Substitutions in an antibody Fv against a Thermococcaceae nucleotidyl transferase domain

The surface this antibody covers is mainly one helix and the loop that follows it, on a polymerase nucleotidyl transferase domain-containing protein from Thermococcaceae. The helix face presents small alanines among glutamates and a few basic residues. All structures and outcomes here are computational predictions, and none has been tested by experiment.

Target sequence: MNSREKLIKELIERGRKQYLMIKNYHLYLPSIKKACEKIFGNCEVYVFGSVLTGKFTAGSDVDLLIKVPNPPKSLRAKAEVEAKIEELAGLPDYHPFEFHIVDEEGFKWYVEKLKIKLKRVS

Starting Fv: VH: EVQLVQSGAEVKKPGESLKISCKGSGYGLTIRVLGWVRQMPGKGLEWMGIIYLRQGATRYSPSFQGQVTISADKSITTAYLQWSSLKASDTAMYYCARLRLLDYSWNYDLWGQGTLVTVSS VL: DIVMTQTPLSSPVTLGQPASISCRSSQSLENSDGINYLSWLQQRPGQPPRLLIYEASNRASGVPDRFSGSGAGTDFTLKISRVEAEDVGVYYCMQNIQYPYTFGGGTKVEIK

Co-folded model of the target and the binder:
Amino acid sequence: MNSREKLIKELIERGRKQYLMIKNYHLYLPSIKKACEKIFGNCEVYVFGSVLTGKFTAGSDVDLLIKVPNPPKSLRAKAEVEAKIEELAGLPDYHPFEFHIVDEEGFKWYVEKLKIKLKRVS
Amino acid sequence: EVQLVQSGAEVKKPGESLKISCKGSGYGLTIRVLGWVRQMPGKGLEWMGIIYLRQGATRYSPSFQGQVTISADKSITTAYLQWSSLKASDTAMYYCARLRLLDYSWNYDLWGQGTLVTVSS
Amino acid sequence: DIVMTQTPLSSPVTLGQPASISCRSSQSLENSDGINYLSWLQQRPGQPPRLLIYEASNRASGVPDRFSGSGAGTDFTLKISRVEAEDVGVYYCMQNIQYPYTFGGGTKVEIK
Repeated sequence: MNSREKLIKELIERGRKQYLMIKNYHLYLPSIKKACEKIFGNCEVYVFGSVLTGKFTAGSDVDLLIKVPNPPKSLRAKAEVEAKIEELAGLPDYHPFEFHIVDEEGFKWYVEKLKIKLKRVS
Repeated sequence: EVQLVQSGAEVKKPGESLKISCKGSGYGLTIRVLGWVRQMPGKGLEWMGIIYLRQGATRYSPSFQGQVTISADKSITTAYLQWSSLKASDTAMYYCARLRLLDYSWNYDLWGQGTLVTVSS
Repeated sequence: DIVMTQTPLSSPVTLGQPASISCRSSQSLENSDGINYLSWLQQRPGQPPRLLIYEASNRASGVPDRFSGSGAGTDFTLKISRVEAEDVGVYYCMQNIQYPYTFGGGTKVEIK
């Protein structure tokens, strides 16, 4: 298999794995919530977006709204926190989860502005 | 097994540009944070900076801020170190290394083989 | 920046004898979680660095038990209980409590 064929095969398999994670997103939520609790102590995790409506593709995200007392405020702090969540939750390098980490004020903004259905992770 | 494979040795002249690479490979590999470390001939280790591959965020040592560019292509699990205009003082071995969360702290638990960069007239 | 100072610069040791390497930081490496964010690296001649010890005293995977780390705050020690030929190289301490991460100047262990 030449380098071009290998790359194409890898990209196809990557897309398949991401779609399966989106379809089965609920299997990952307990470990993600546990990771957030370890980092922040007190956290609430909600799912929203296309995974709840069933209108998703391999390019879709699994949007998680994560309410914590002291969310990261800078891009570097967000990157560090997200990498730590990924490590603690054991996520693969390619995963569909999008982390929206907010405080109470940010949570209210999402709820009031978007008026979208949230599903709380127990 | 899991490894970081760096691009080959480089011989350059002052003023030339250069981009060297560090690619993660192996079954079950997890690489989220890669860093670059410089070692000048006969000298110790110098922390240059890191990149969060998925997020694209970088942090630089103040000594290297503005002197090099750290970038990544997460689709092929590769980080890059780049100079726009090399100086003779850039002659060194450049290592990449993975930061992994071990218990409470991020540690360099996996190292590339090094890329020797020689800059001379 | 946290300055890391290692002593000695060179440690010639007879085979089978102990070696002790000191690392001192300009600021405490003890984080609010009670953990000391100090690691030790080994660099054998012609090889990349290798993680030996993390969090001051935890041996990394595959590291022989003749290597031990101790200390807290600003003073840390790496000990090799019985030096073997394969232990020849340069040892570095590194703090990872804050950016930029910084290394000690290194200690060369060699057989006399």

Numbering runs sequentially along each chain and follows no antibody scheme. Binder residues are marked VH or VL, and each mutant is compared with the parent sequence, meaning the best design so far.

The first mutant is VH Y52->N, in CDR-H2, where the tyrosine rests against target A79, E80 and A83. With this substitution, predicted binding suffers badly. No reliable placement of the antibody emerges, so there are no new contacts to read. Asparagine is probably too small and polar to cover the alanines as the ring does. The tyrosine stays.

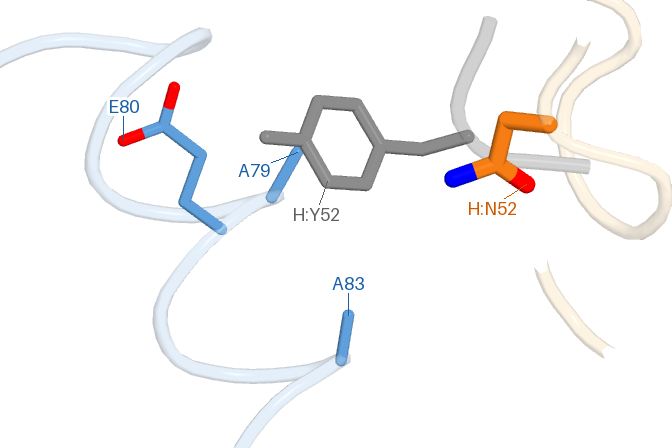
VH Y52->N beside target A79, E80 and A83, with the old side chain in gray, the new one in orange and target residues in blue. Throughout, dashed lines are the polar contacts of just the one model drawn; some don't hold up in repeat predictions, and the text doesn't count them.

VH Y52->R exchanges the same ring, over target A79, E80 and A83, for a long cationic side chain. Carrying it, the binder is predicted to be severely impaired relative to the parent sequence. Its position on the target is again uncertain. Although glutamates lie nearby, a positive charge apparently cannot stand in for the fit of the ring, and the mutant is dropped.

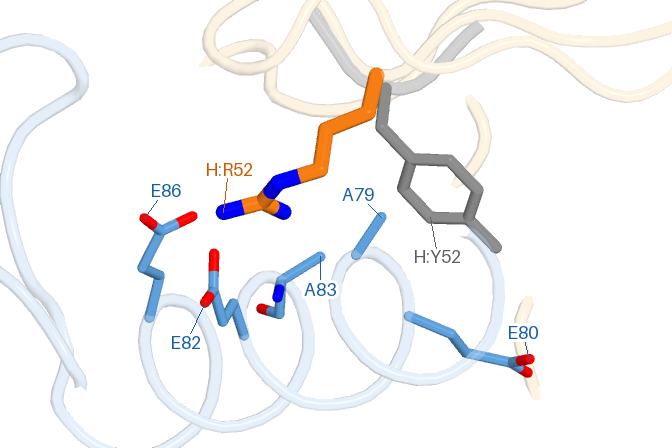
VH Y52->R laid onto the parent pose, with target A79, E80, E82, A83 and E86.

VH Y104->D alters a CDR-H3 tyrosine that has no lasting contact with the target. When introduced into this binder, it improves predicted binding. The aspartate forms a salt bridge with target K38, and VH R59 gains one with target E80. An idle aromatic has become a charge partner for a lysine, which plausibly accounts for some of the gain. This mutant becomes the parent sequence.

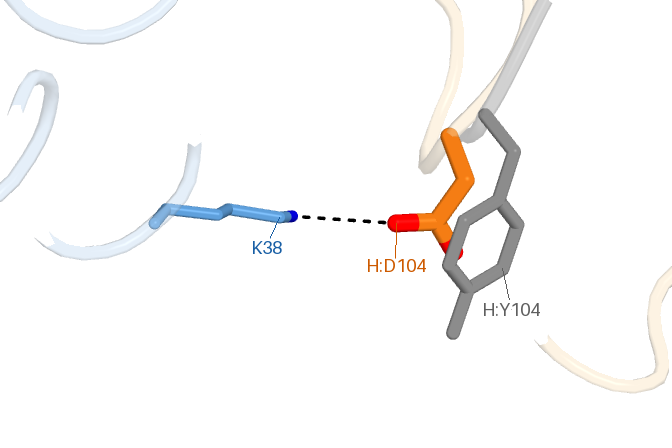
VH Y104->D with target K38.

VH R100->N, also in CDR-H3, replaces an arginine that is salt-bridged to target E87. Relative to the parent sequence, it makes the Fv a far poorer predicted binder. The complex cannot be modelled with confidence. A short, neutral amide cannot reproduce the ion pair, which suggests that charge or reach matters beside this acidic helix. The arginine is kept.

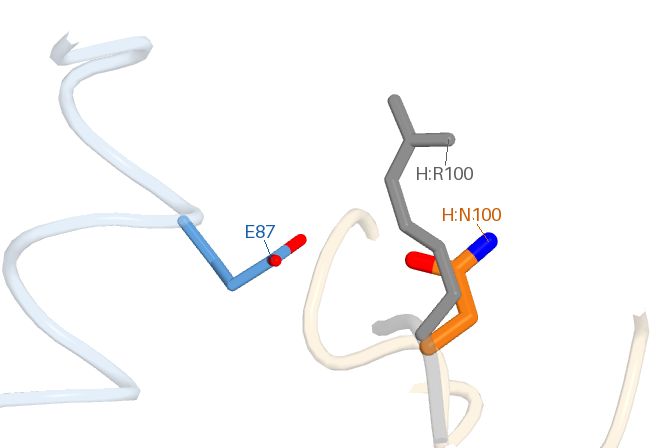
VH R100->N superimposed on the parent pose, with target E87.

A change is made in CDR-H2: VH Q55->E, at a glutamine lying against target A79. The computed outcome for binding is a steep decline, with no dependable binding geometry. Glutamate has nearly the shape of glutamine, so the likely cause is its negative charge, placed near target E82 and E86. The parent sequence stands.

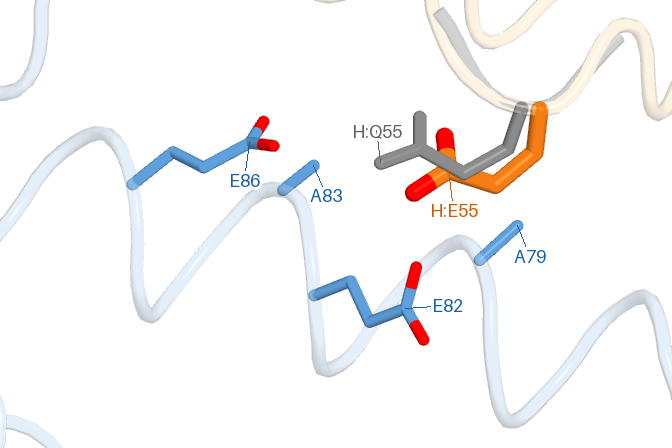
VH Q55->E laid onto the parent pose, with target A79, E82, A83 and E86.

VL I35->V trims a CDR-L1 side chain that makes no consistent contact with the target. The substitution is neutral with respect to predicted affinity. Valine makes none either, so the missing carbon presumably lies outside the interface. It is not carried forward.

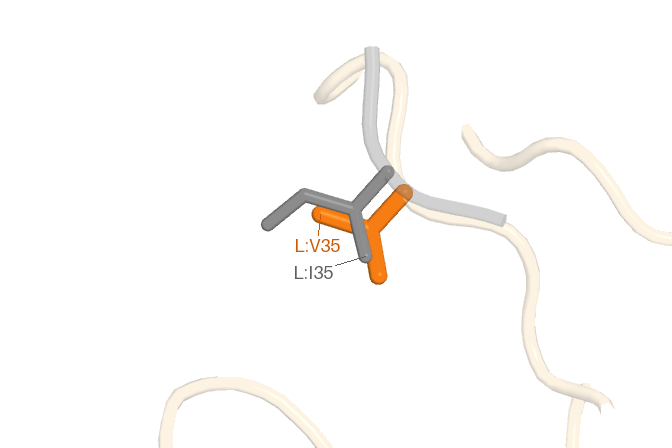
VL I35->V, with no target residue near enough to draw.

VL D33->N removes a charge from another CDR-L1 residue with no regular partner on the target. Here, modelled binding is essentially unaffected. The asparagine also stays unengaged, and although VH R32 picks up a hydrogen bond to the backbone of target E86, no clear benefit follows. This charge seems to matter little, and the parent sequence keeps its aspartate.

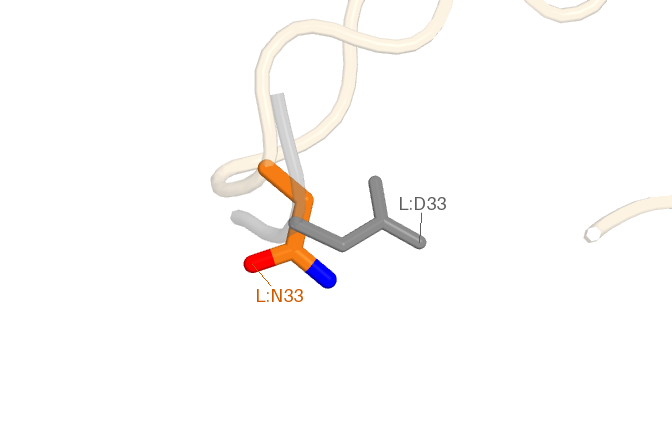
VL D33->N, with no target residue within drawing range.

VH L101->H changes a CDR-H3 leucine nestled against target K84, E87 and L88. Carrying histidine, the binder is predicted to bind less well than the parent sequence. The new residue touches the same neighbours and adds a backbone hydrogen bond to target E87, while VH Y52 loses its contact with target A79. A polar ring may suit this partly aliphatic patch less well and disturb packing further along the helix. Leucine stays.

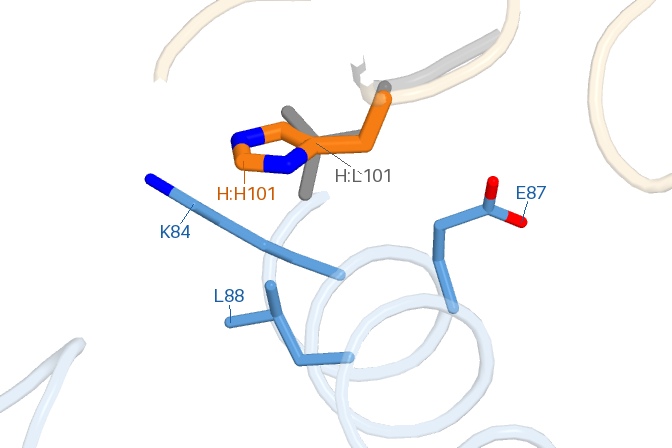
VH L101->H with target K84, E87 and L88.

VH T58->A shortens a CDR-H2 threonine that only grazes target R76. When introduced into this binder, it greatly impairs predicted binding. Alanine grazes the same arginine, so the contacts do not explain the loss. The threonine may help hold the shape of CDR-H2, and it is retained.

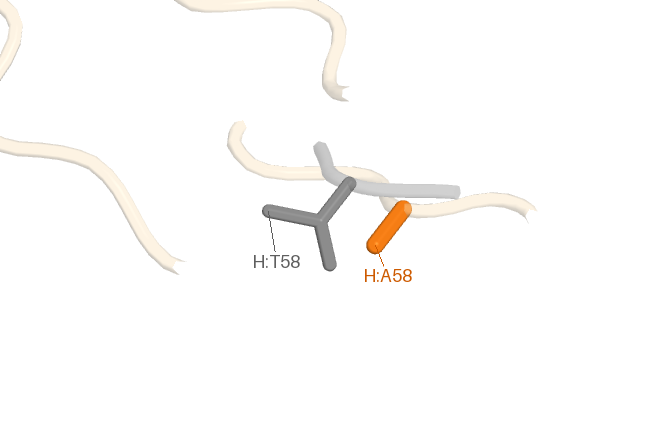
VH T58->A, with no target residue close enough to be shown.

VL N96->T sits in CDR-L3, where the asparagine has no stable contact with the target. Relative to the parent sequence, it gives a much poorer binder in the prediction. The threonine makes a backbone hydrogen bond to target R76, but the antibody shifts. VH T30 gains a hydrogen bond to target D93, VH R32 meets target A83, and VH Y52 reaches target L75. Meanwhile VH I31 loses its backbone hydrogen bond to target D93, and VH R32 no longer lies along target E86 and E87. The asparagine may support a loop arrangement that the new contacts cannot make up for, and the mutant is set aside.

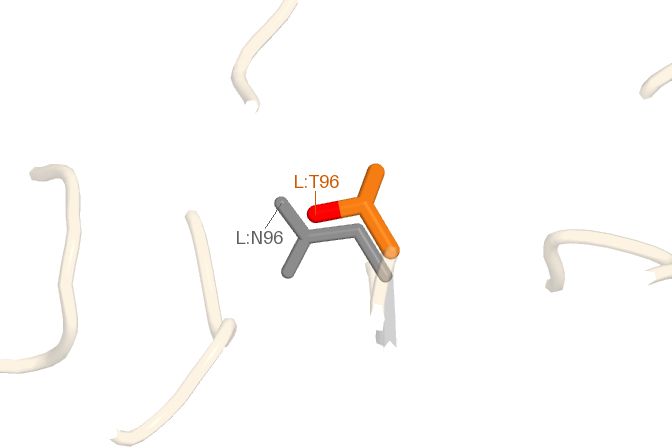
VL N96->T, with the parent binder laid onto the new pose and no target residue near enough to draw.

A change is made in CDR-H1: VH R32->K. The arginine lies along target E86 and E87, forms salt bridges with both, and hydrogen bonds to the backbone of target L91. The predicted outcome for binding is an improvement. Lysine keeps the packing and the hydrogen bond but pairs with target D93 in place of the glutamates. Its compact charged tip may fit better where the helix gives way to the loop. This mutant, which also carries VH D104, becomes the parent sequence.

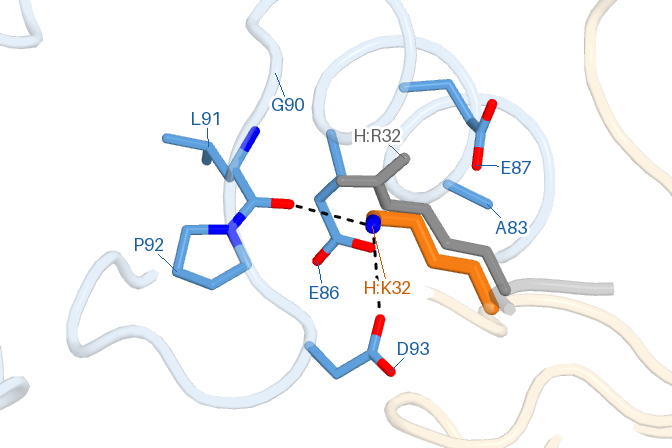
VH R32->K with target residues including E86, E87, L91 and D93.

VH Y52->I puts a branched hydrophobe in place of the tyrosine, which now hydrogen bonds to target E80 as well as covering target A79, E80 and A83. The substitution sharply reduces predicted affinity, and no trustworthy complex results. Taken with asparagine and arginine, this suggests that polarity, length or hydrophobicity alone is not enough, and that the site prefers a flat ring, perhaps with its hydroxyl. Tyrosine remains.

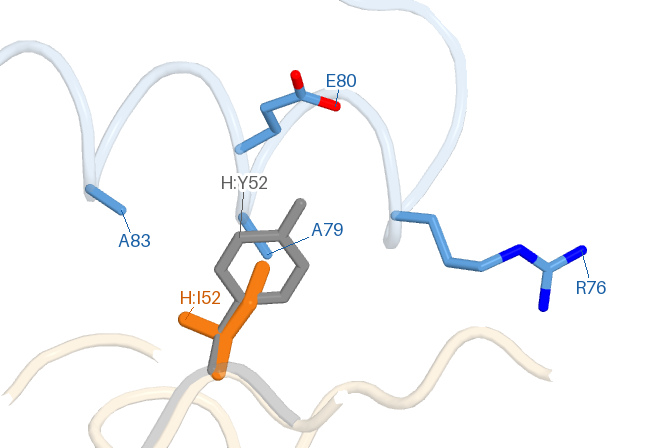
VH Y52->I overlaid on the parent pose, with target R76, A79, E80 and A83.

VH I31->L swaps isomers at a CDR-H1 position whose backbone hydrogen bonds to target D93. With this exchange, predicted binding is about the same. The bond persists, as is reasonable for a contact made by the main chain. The parent sequence keeps isoleucine.

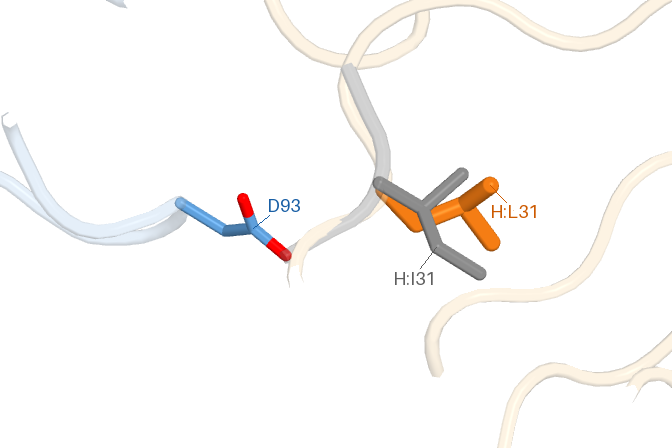
VH I31->L with target D93.

VH R59->K changes a CDR-H2 arginine that leans on target R76 and forms a salt bridge with target E80. Carrying lysine, the binder is weaker than the parent sequence in computed binding. The lysine still touches target R76, but it loses the salt bridge and holds its charge near that arginine. Like charges without a compensating ion pair are the likely cost, so the exchange that helps at VH position 32 is rejected here.

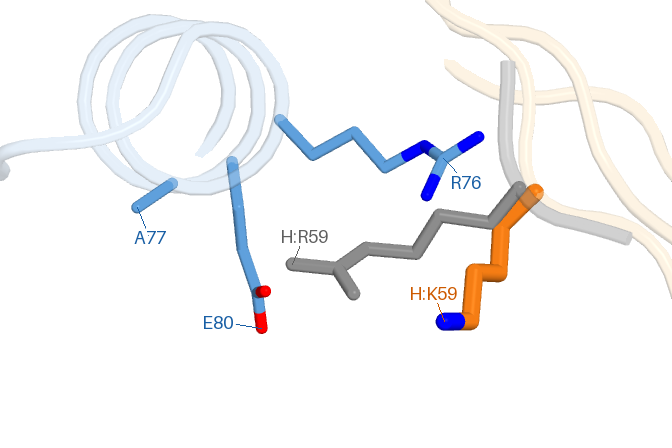
VH R59->K with target R76, A77 and E80.

VH W106->L replaces the CDR-H3 tryptophan that spans target A83, K84 and E87. Introduced into this binder, it severely impairs predicted binding. The antibody has no well-defined position on the target, probably because leucine cannot cover as much of the helix as the broad indole does. Tryptophan is kept.

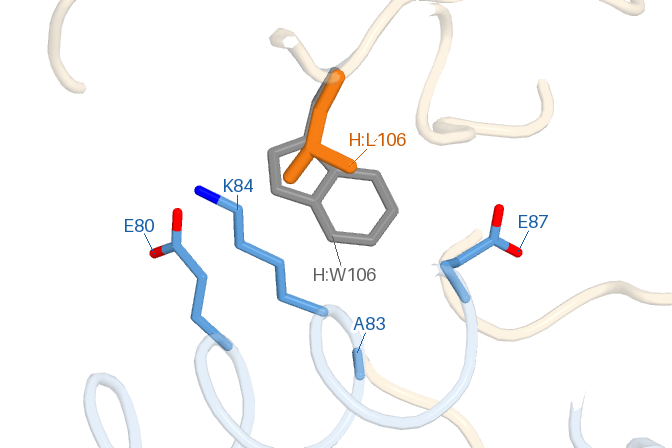
VH W106->L laid onto the parent pose, with target E80, A83, K84 and E87.

VH A57->V enlarges a CDR-H2 alanine that just brushes target L75, R76 and A79. Relative to the parent sequence, it makes the Fv a better predicted binder. Valine sits firmly against these residues, apparently filling space that alanine leaves open. Elsewhere, VH R59 gains a hydrogen bond to the backbone of target R76, and VH W106 and VL Y99 each gain one to target E80, which suggests a closer fit overall. The valine joins the parent sequence.

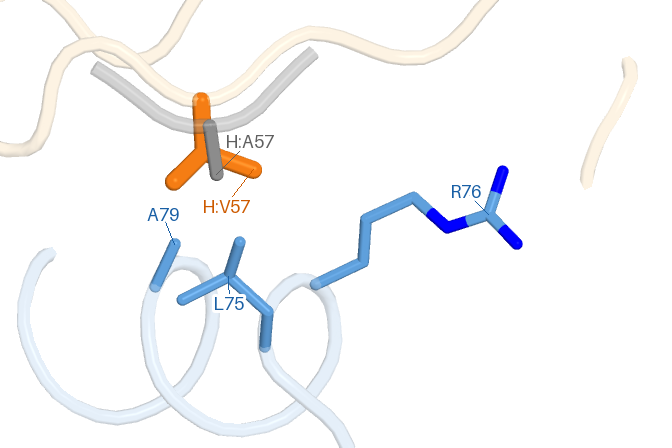
VH A57->V with target L75, R76 and A79.

A change is made in CDR-L3: VL Y99->G, at a tyrosine that touches and hydrogen bonds to target E80. The modelled outcome for binding is a decline. Glycine holds no contact with the target, VH Y52 loses its hydrogen bond to target E80, and VH R59 loses both its salt bridge to target E80 and its bond to the backbone of target R76. The tyrosine seems to brace a network shared by both chains, and it stays.

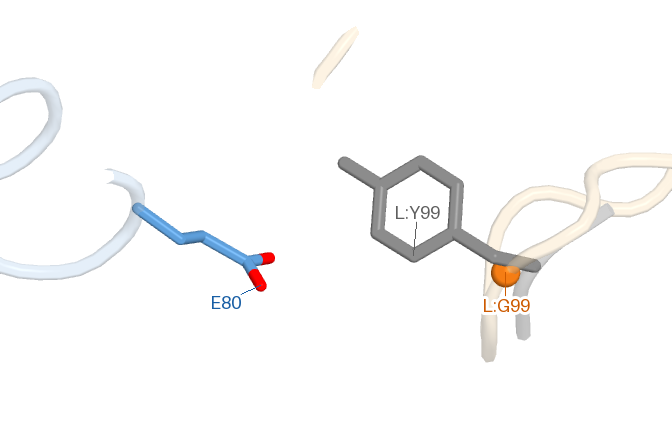
VL Y99->G with target E80.

The best design overall carries VH R32->K/A57->V/Y104->D, with VL unchanged. It is predicted to bind far better than the starting Fv, and its interface is modelled with confidence.

Final Fv: VH: EVQLVQSGAEVKKPGESLKISCKGSGYGLTIKVLGWVRQMPGKGLEWMGIIYLRQGVTRYSPSFQGQVTISADKSITTAYLQWSSLKASDTAMYYCARLRLLDDSWNYDLWGQGTLVTVSS VL: DIVMTQTPLSSPVTLGQPASISCRSSQSLENSDGINYLSWLQQRPGQPPRLLIYEASNRASGVPDRFSGSGAGTDFTLKISRVEAEDVGVYYCMQNIQYPYTFGGGTKVEIK

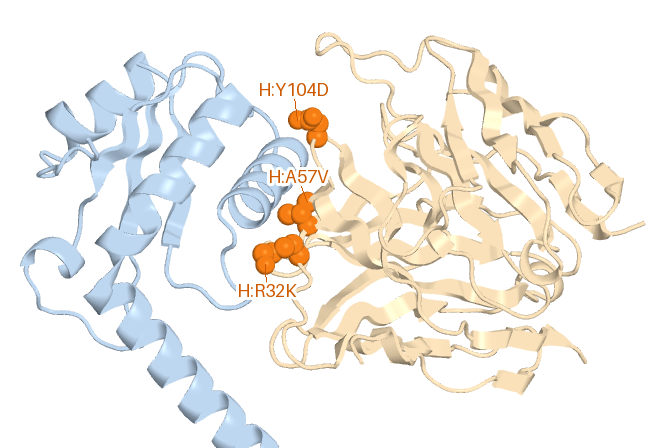
The whole final complex, with the target in pale blue, the binder in pale orange and the side chains that differ from the start as orange spheres.

Against this target, the predictions favor broad aromatic side chains on the helix face, with tyrosine at VH 52 over target A79, E80 and A83, and tryptophan at VH 106 over target A83, K84 and E87. Aliphatic residues suit the flanks: valine at VH 57 and leucine at VH 101. Target E80 is a polar hub, engaged by VH Y52, VH R59, VH W106 and VL Y99.

They also favor charges matched to each site: lysine at VH 32 for target D93, arginine at VH 59 for target E80, and aspartate at VH 104 for target K38. Arginine is preferred to asparagine at VH 100, although its salt bridge is not among the final contacts. VH R54 pairs with target E86 and E98, and framework residues VH K74, VH S75 and VH T77 reach target Y94 or R14, but no mutant tests these.

Conservative changes at VH 31, VL 33 and VL 35 make little predicted difference. The predictions argue against removing the interface aromatics, placing an acid at VH 55, or using histidine at VH 101 or lysine at VH 59. They also favor keeping VH T58 and VL N96, where substitution is costly even though the original residues have little or no direct contact with the target.